# Side-chain edits in an antibody Fv against a tick IRX homeobox protein

An exposed isoleucine on a target helix lies at the centre of the modelled site, where the heavy-chain loops of the starting antibody Fv converge. The target is a putative Iroquois-class homeobox protein, IRX, from Ixodes scapularis, and the sequence may cover just one domain. All structures and binding effects described here are computed, not measured.

Target sequence: KRHERTTNTLKAWLYEHRKNPYPTKGEKIMLAIITKMTLTQVSTWFANARRRLKKENKMTWEPRNK

Starting design: VH: QVQLVQSGAEVKKPGSSVKVSCKASGGSIIDLLISWVRQAPGQGLEWMGWIGRSTEAENYAQKFQGRVIITADESSNTAYMELNSLKSEDTAVYYCAKGSYRTYIRRGPLDFIGTGIWGQGTMVTVSS VL: DIVLTQTPLSLPVSLGDQASISCRSSQSLLHSNGNTYLHWYLQKPGQSPKLLIYKVSNRASGVPDRFSGSGSGTDFTLKISRVEAEDLGVYFCSQQYIGTPWTFGAGTKLELK

Modelled complex:
């Protein structure tokens, strides 16, 4: 249940920000608090989520580092 | 409702350290964002830093980098602020305060609304 | 760090007066998410600060409607429509965006003439 709630929170944010799916440091901190994750875990989750969407050809944004 | 109760007043000599405690009730300290603010006699408020224990994130005011250590212990449900190399200018009341926020989990971003719950304050006197 | 400048530093009033306190920021407090994290606190002698207004204009729980906040960008105002004895003390503005250092204004002492 904690894992499912964590996943839903991060997915909802990603969906609402799919045109710019790069949370700021402040946004990552607040997401980390809600999901009871570390800041590093939140950052890794978004990196993986963005990579998965690129692999599935569902990217709607420009990559930040390339 | 979360409450924050701080340790008692302390008198310290220059060059020593002080560690102020901030015990939470009505919520688990590991889930809170705890900020520390001080106020010298007759002066304004000065932010020192905050810790989010569950996030492993912290932020310190530049003025206190290298001298301040903010921690939180789950087993005692207590946050701590340790200030090293004390000077007479460090004489102040030290407050802990809990960050407040609203969450719209399905909608994404959070609405951080500031520090609404404060401890009672701890007077630290550094006598030269 | 963002500097908050309050004016006046001392505001003598009679009970029943309207009071107005200004807070000006060295840079815009409007964040890209559309929020402005500017808050007002009241500190009475011997007490901890108490949150009055959060995010410019929102009254905290239990705060009377004679308190109102307004402003945007770099200029913010706290107004008290009819000052009561319990309103006396020092008022602070503060900006508290979690991703940056937090700062406070120097305070405005609301006191009787």
């Amino acid at each position: 249940k904690r894992h499912e709630r964590t996943t839903n929170t991060l997915k909802a944010w990603l969906y609402e920000h799919r045109k710019n799916p790069y949370p700021t440091k402040g946004e990552k901190i607040m997401l980390a608090i809600i999901t009871k994750m570390t800041l590093t875990q939140v950052s890794t989750w978004f990196a993986n989520a963005r990579r998965r969407l690129k692999k599935e050809n569902k990217m709607t944004w420009e990559p930040r580092n390339k | 409702q979360v409450q924050l109760v701080q340790s008692g007043a302390e008198v310290k000599k220059p060059g020593s350290s002080v560690k102020v405690s901030c015990k939470a009730s009505g919520g688990s300290i590991i889930d809170l964002l705890i900020s520390w603010v001080r106020q010298a006699p007759g002066q304004g408020l000065e932010w020192m830093g905050w810790i989010g224990r569950s996030t492993e994130a912290e932020n310190y005011a530049q003025k206190f980098q290298g001298r301040v250590i903010i921690t939180a212990d789950e087993s005692s449900n207590t946050a701590y602020m340790e200030l090293n190399s004390l000077k007479s200018e460090d004489t102040a009341v030290y407050y802990c305060a809990k960050g407040s926020y609203r969450t719209y989990i399905r909608r994404g971003p959070l609405d951080f609304i500031g520090t609404g719950i404060w401890g009672q304050g701890t007077m630290v006197t550094v006598s030269s | 760090d963002i500097v908050l400048t309050q004016t006046p530093l001392s505001l003598p009033v009679s009970l029943g007066d309207q009071a107005s306190i200004s807070c000006r920021s060295s840079q815009s407090l409007l964040h890209s998410n559309g929020n402005t994290y500017l808050h007002w606190y009241l500190q009475k002698p011997g007490q901890s600060p108490k949150l009055l207004i959060y995010k410019v204009s929102n009254r905290a729980s239990g705060v009377p409607d004679r308190f109102s906040g307004s402003g945007s960008g770099t200029d913010f105002t706290l107004k008290i429509s009819r000052v009561e004895a319990e309103d006396l003390g020092v008022y602070f503005c503060s900006q508290q965006y979690i991703g940056t250092p937090w700062t406070f204004g120097a305070g405005t002492k609301l006191e009787l003439k």

Numbering is sequential along each chain; binder residues are marked VH or VL, and unmarked residues are the target's. Initially, VH Leu33, VH Thr55 and VH Tyr101 surround the central isoleucine, target Ile33. Each mutant is built on and compared with the incumbent, the best design so far.

## Mutant 1: VH Met101 and VL Ala98

This mutant has methionine in place of VH Tyr101, which rests on target Ile33, and alanine in place of VL Ile98, which covers target Gly26, Ile29 and Met30. The pair is predicted to impair binding and is dropped. No reliable pose emerges, so lost hydrophobic packing is only a possible explanation.

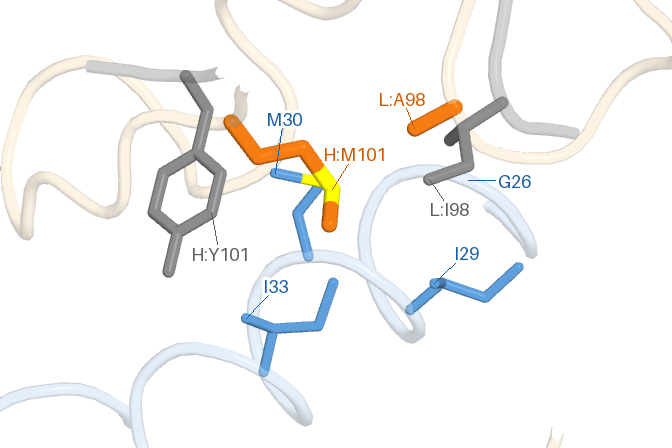
VH Met101 and VL Ala98 are overlaid on the earlier pose near target Gly26, Ile29, Met30 and Ile33, with old side chains gray, new ones orange and target residues blue. In every panel, a dashed line is a polar contact in that particular model; the discussion ignores those that don't recur across predictions.

## Mutant 2: VH Phe101 and VH Ile110

CDR-H3 receives phenylalanine in place of VH Tyr101, beside target Ile33, and isoleucine in place of VH Leu110, which contacts target Met30 and Ile34. Binding is predicted to improve, and this mutant becomes the incumbent. VH Phe101 spans target Met30, Ile33 and Ile34, while VH Ile110 meets target Leu31 and Ile34. A ring without a hydroxyl may suit this nonpolar patch, although neither edit is isolated.

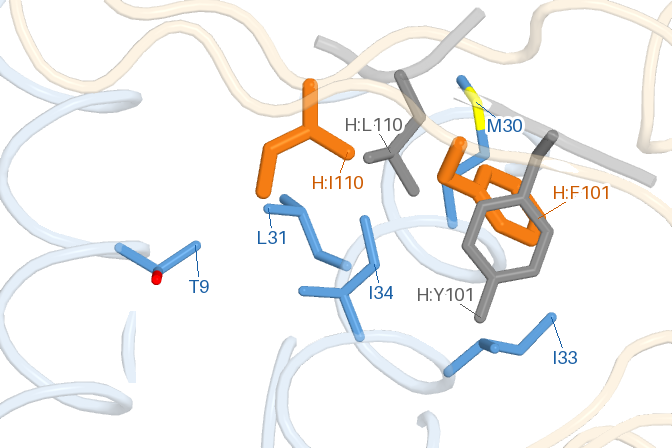
VH Phe101 and VH Ile110 are shown with target Met30, Leu31, Ile33 and Ile34.

## Mutant 3: VH Gly31 and VH Asp54

The edits are glycine in place of VH Asp31, salt-bridged to target Lys36, and aspartate in place of VH Ser54, which has no stable contact. Together they are predicted to impair binding, so the incumbent stands. Removing the salt bridge may contribute, but the pose is too uncertain to tell.

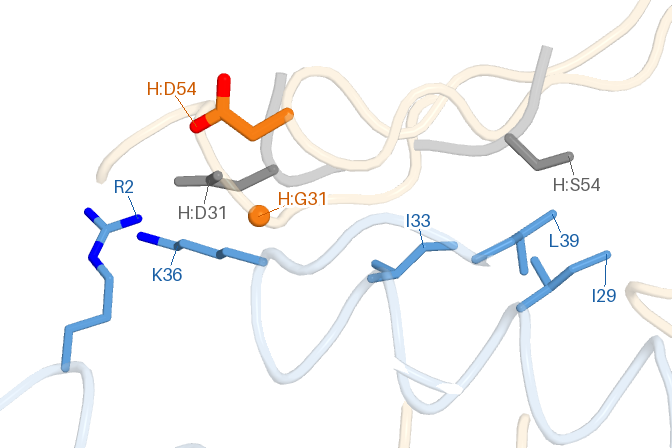
VH Gly31 and VH Asp54 appear with target Ile29, Ile33, Lys36 and Leu39.

## Mutant 4: VH Gln53 and VH Gln56

CDR-H2 takes glutamine in place of both VH Arg53, which lies against target Lys36 and Met37, and VH Glu56, which grazes target Lys25 and Leu39. The prediction is impaired binding, and neither edit is kept. VH Gln56 reaches target Thr38, but VH Gln53 has no lasting partner, suggesting that the lost arginine packing outweighs the gain.

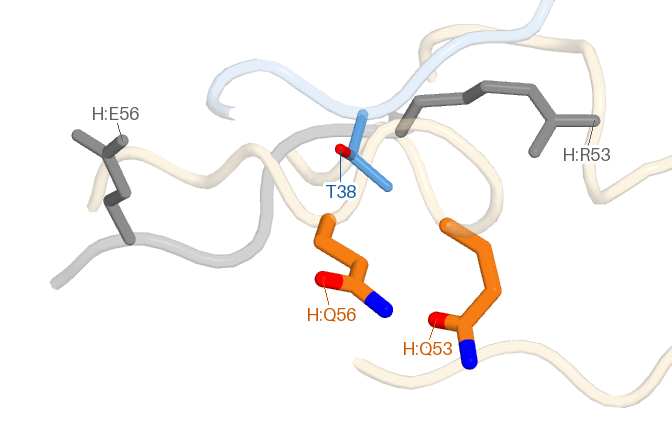
VH Gln53 and VH Gln56 are drawn with target Thr38, with the old binder overlaid on the new pose.

## Mutant 5: VH Lys56 and VH Arg109

Lysine in place of VH Glu56 accompanies arginine in place of VH Pro109. The glutamate skims target Lys25 and Leu39, and the proline skims target Trp13 and His17. This combination is predicted to improve binding and is carried forward. VH Lys56 settles against target Thr38, VH Arg109 brushes target Glu16, and VH Thr103 gains contact with target Ile34. Added packing and attraction to the target's glutamate could both help.

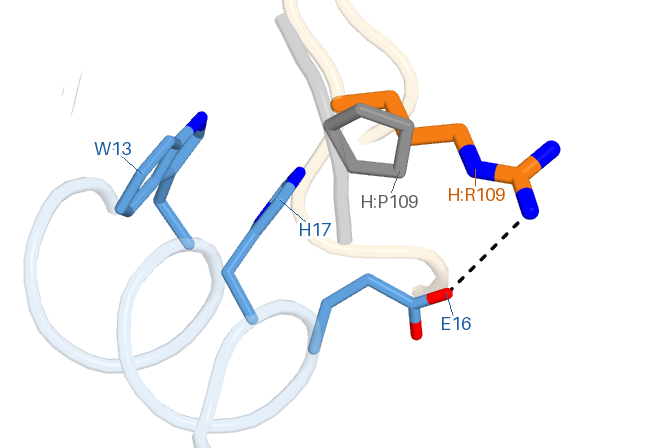
Arginine in place of VH Pro109 is shown with target Trp13, Glu16 and His17.

## Mutant 6: VH Ser102 and VH Asn108

CDR-H3 carries serine in place of VH Arg102, which lacks a regular partner, and asparagine in place of VH Gly108, which lightly contacts target Ala12, Trp13, Glu16 and His17. The edits are predicted to impair binding and are discarded. VH Asn108 leans on target Trp13 and Glu16, and VH Ser102 grazes target Ile34, but VH Thr103 loses that isoleucine. The new contacts may come at the cost of a favorable loop shape.

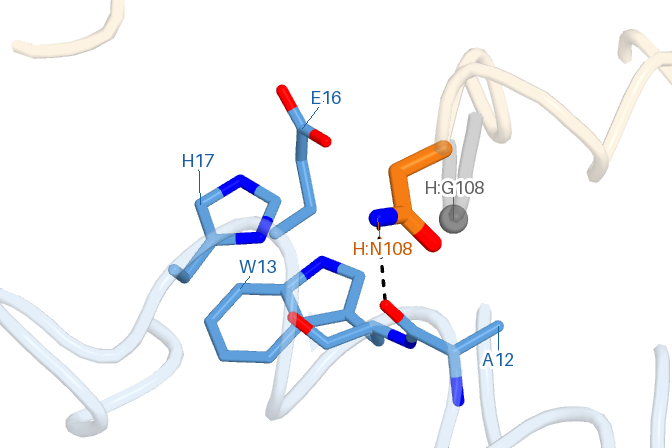
Asparagine in place of VH Gly108 is shown with target Ala12, Trp13, Glu16 and His17.

## Mutant 7: VH Asn108 and VH Leu110

Asparagine in place of the loosely engaged VH Gly108 now joins leucine in place of VH Ile110, which contacts target Met30, Leu31 and Ile34. Predicted binding is impaired, leaving the incumbent in place. VH Asn108 only brushes target Ala12, and VH Leu110 retains just target Ile34. VH Thr55 loses its packing on target Ala32 and Ile33 and its backbone hydrogen bond to target Leu39. New contacts from VH Arg53 to target Ile33 and Lys36 apparently do not compensate.

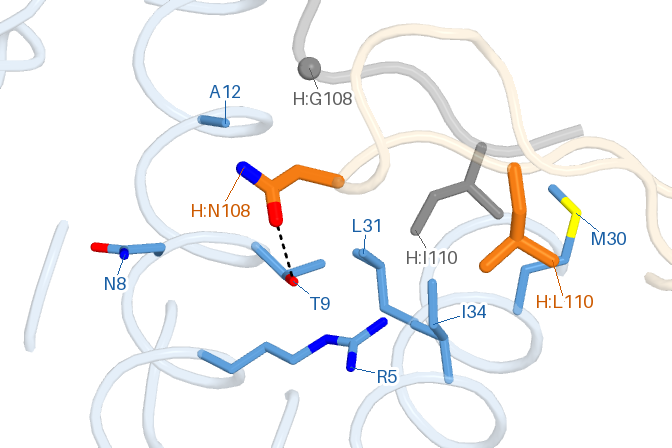
VH Asn108 and VH Leu110 appear with target Ala12, Met30, Leu31 and Ile34.

## Mutant 8: VH Ile101 and VL Ala33

This mutant has isoleucine in place of VH Phe101, which covers target Met30, Ile33 and Ile34, and alanine in place of VL Asn33, which skims target Glu27 and Met30. Binding is predicted to be essentially unchanged, and the incumbent stays. VH Ile101 keeps the same partners, while VL Ala33 has none, suggesting that hydrophobic bulk matters more than aromaticity at VH 101.

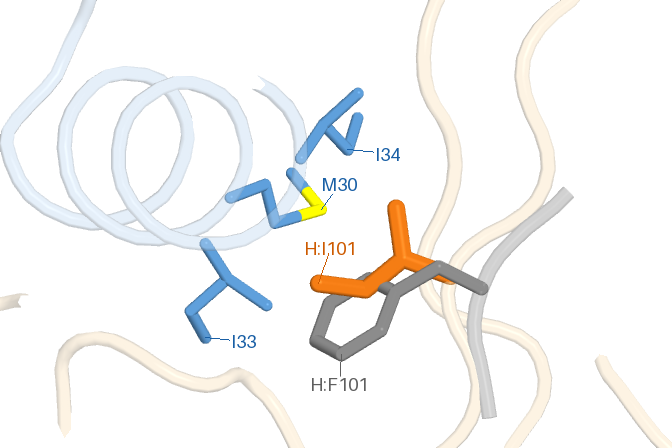
Isoleucine in place of VH Phe101 is shown with target Met30, Ile33 and Ile34.

## Mutant 9: VH Leu108 and VH Leu110

Leucine stands in place of both VH Gly108, near target Ala12, Trp13, Glu16 and His17, and VH Ile110, against target Met30, Leu31 and Ile34. The pair is predicted to impair binding severely and is rejected. The pose shifts, with VH Leu108 on target Thr9 and VH Leu110 on target Ile34. VH Thr55 again loses packing and its hydrogen bond as VH Arg53 engages. Glycine at VH 108 may permit a fit that larger residues disturb.

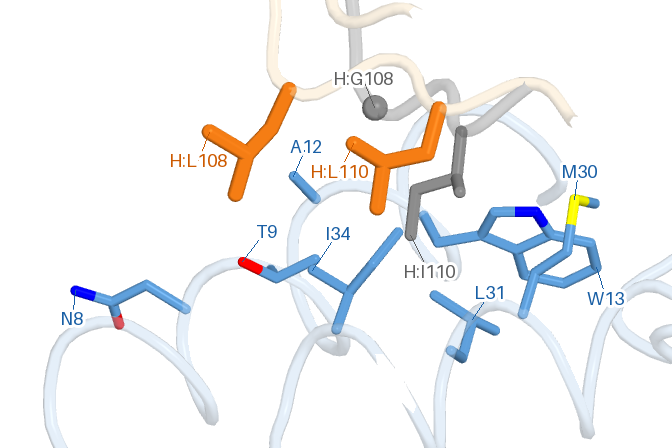
VH Leu108 and VH Leu110 appear with target Thr9, Ala12, Trp13, Met30, Leu31 and Ile34.

## Mutant 10: VH Lys52 and VH Ile55

CDR-H2 receives lysine in place of VH Gly52, which makes no consistent contact, and isoleucine in place of VH Thr55, which touches target Ala32, Ile33 and Met37 and bonds to the backbone of target Leu39. Improved binding is predicted, making this the incumbent. In a shifted pose, both new side chains meet target Ile33, and VH Ile55 retains target Ala32 and the backbone bond. Their added hydrocarbon may outweigh the loss of the VH Asp31 salt bridge and of VH Leu33 packing.

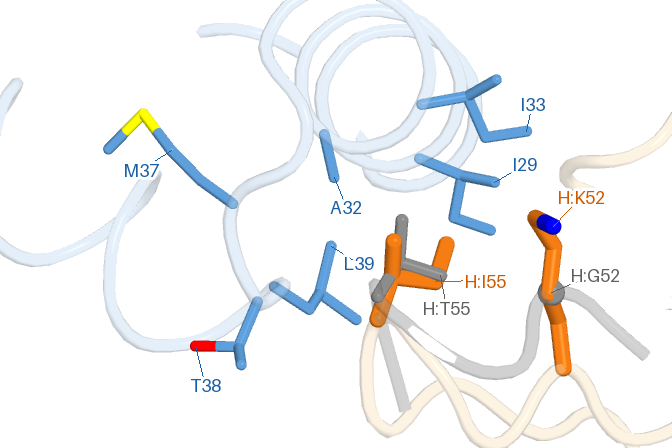
VH Lys52 and VH Ile55 are drawn with target Ala32, Ile33, Met37 and Leu39.

## Mutant 11: VH Thr58 and VL Val99

The edits are threonine in place of VH Glu58, which grazes target Lys25, and valine in place of VL Gly99, which skims target Lys25, Gly26 and Ile29. They are predicted to impair binding sharply and are dropped. VH Thr58 disengages, VL Val99 only brushes target Gly26, and VL Tyr97 loses its packing there. Valine may crowd CDR-L3, though lost charge attraction could also contribute.

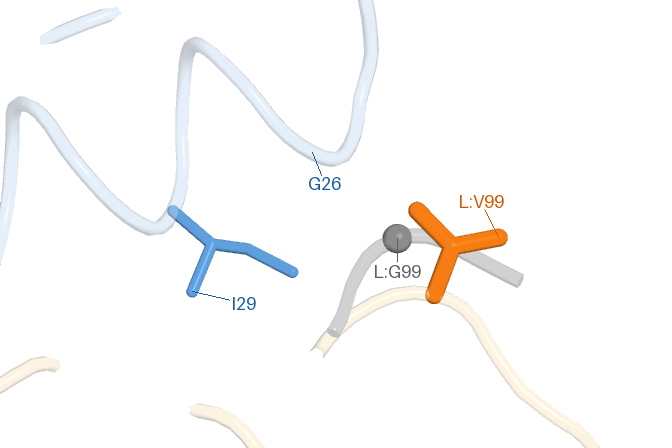
Valine in place of VL Gly99 is shown with target Gly26 and Ile29.

## Mutant 12: VH Ile50 and VH Leu55

This mutant has isoleucine in place of VH Trp50, which rests on target Ile29, and leucine in place of VH Ile55, which contacts target Ala32, Ile33 and Leu39. A large impairment of binding is predicted, and the incumbent holds. VH Ile50 scarcely reaches target Ile29, while VH Leu55 keeps its partners and adds target Lys36. The pose moves, giving CDR-H2 new contacts with target Lys25 and Ile29 but taking VH Lys56 off target Thr38, and VH Phe101 and VH Ile110 off target Met30. The broad tryptophan ring may help seat the helix.

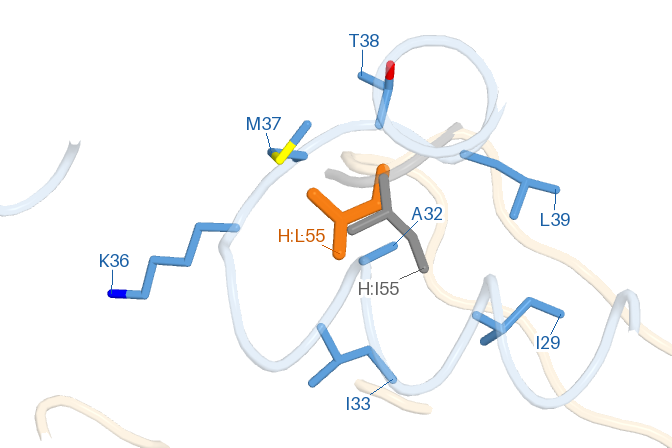
Leucine in place of VH Ile55 is shown with target Ala32, Ile33, Lys36 and Leu39.

## Mutant 13: VH Ser58 and VH Leu110

Serine in place of VH Glu58, at the edge of target Lys25, comes with leucine in place of VH Ile110, now against target Met30 and Ile34. Predicted binding stays about level, so neither is adopted. VH Ser58 still grazes the lysine, and VH Leu110 contacts target Met30, Ile33 and Ile34. This apparent tolerance points toward the edits at VH 108 and VL 99 as causes of the earlier losses.

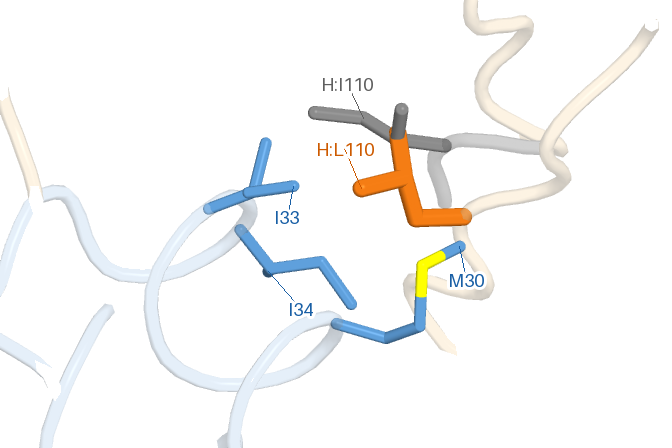
Leucine in place of VH Ile110 is shown with target Met30, Ile33 and Ile34.

## Mutant 14: VH Glu52 and VH Leu110

Glutamate in place of VH Lys52, which lies on target Ile33, accompanies leucine in place of VH Ile110, on target Met30 and Ile34. The mutant is predicted to impair binding and is set aside. VH Leu110 packs as in mutant 13, whereas VH Glu52 loses contact. The glutamate is therefore the likelier cause, perhaps because it offers less hydrocarbon than lysine.

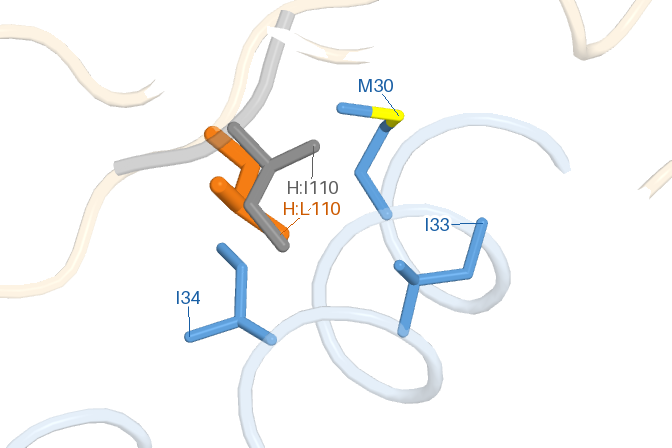
Leucine in place of VH Ile110 appears beside target Met30, Ile33 and Ile34.

## Mutant 15: VH Thr55 and VH Lys59

CDR-H2 takes threonine in place of VH Ile55, which contacts target Ala32, Ile33 and Leu39, and lysine in place of VH Asn59, which brushes target Lys25. These edits are predicted to impair binding greatly and are not kept. VH Thr55 preserves the same contacts, but VH Lys59 sits close to target Lys25, and VL Tyr97 leaves target Gly26. Charge repulsion is a plausible cause, possibly compounded by the more polar threonine.

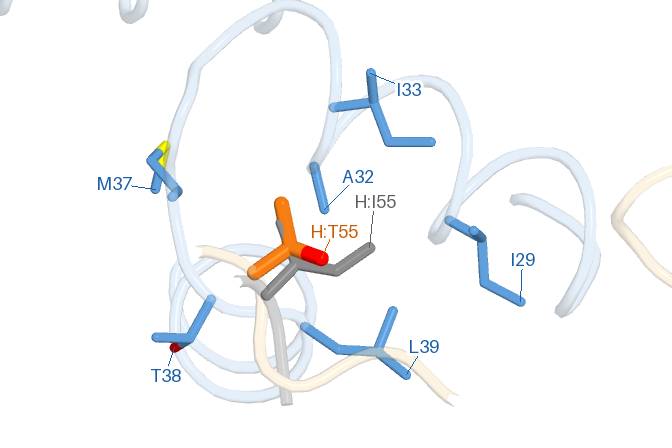
Threonine in place of VH Ile55 is shown with target Ala32, Ile33 and Leu39.

## Final design

Mutant 10 is the best overall, carrying Lys52, Ile55, Lys56, Phe101, Arg109 and Ile110, all in VH. It is predicted to bind far better than the starting design, with moderate confidence in the modelled interface.

Final sequence: VH: QVQLVQSGAEVKKPGSSVKVSCKASGGSIIDLLISWVRQAPGQGLEWMGWIKRSIKAENYAQKFQGRVIITADESSNTAYMELNSLKSEDTAVYYCAKGSFRTYIRRGRIDFIGTGIWGQGTMVTVSS VL: DIVLTQTPLSLPVSLGDQASISCRSSQSLLHSNGNTYLHWYLQKPGQSPKLLIYKVSNRASGVPDRFSGSGSGTDFTLKISRVEAEDLGVYFCSQQYIGTPWTFGAGTKLELK

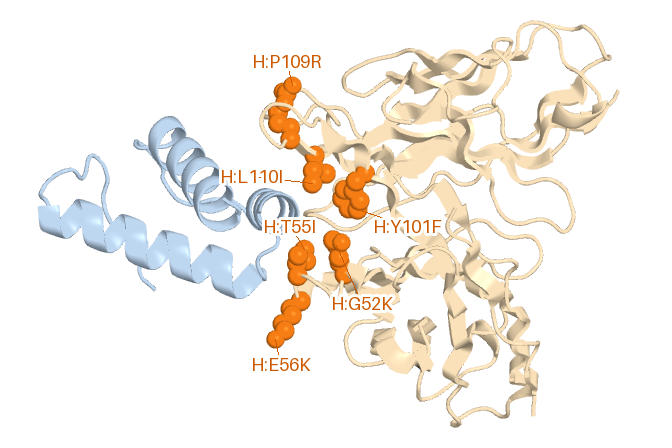
The final complex shows the target in pale blue and the binder in pale orange, with side chains that differ from the start as orange spheres.

## What the target wants from a binder

The predictions favor nonpolar cover of the helical face formed by target Ile29, Met30, Ala32, Ile33 and Ile34. VH Trp50 and VL Ile98 cover target Ile29, with VL Tyr97 nearby on target Gly26. The long chain of VH Lys52 and the branched VH Ile55 meet target Ile33, while the VH 55 backbone bonds to target Leu39 and VH Lys56 rests on target Thr38. CDR-H3 appears to accept phenylalanine or isoleucine at VH 101, and isoleucine or leucine at VH 110.

Because the edits come in pairs, preferences at single positions remain inferences. The predictions favor keeping glycine at VH 108 and VL 99, and avoiding smaller side chains at VH 50 and VL 98, glutamate at VH 52, and a positive charge at VH 59 beside target Lys25.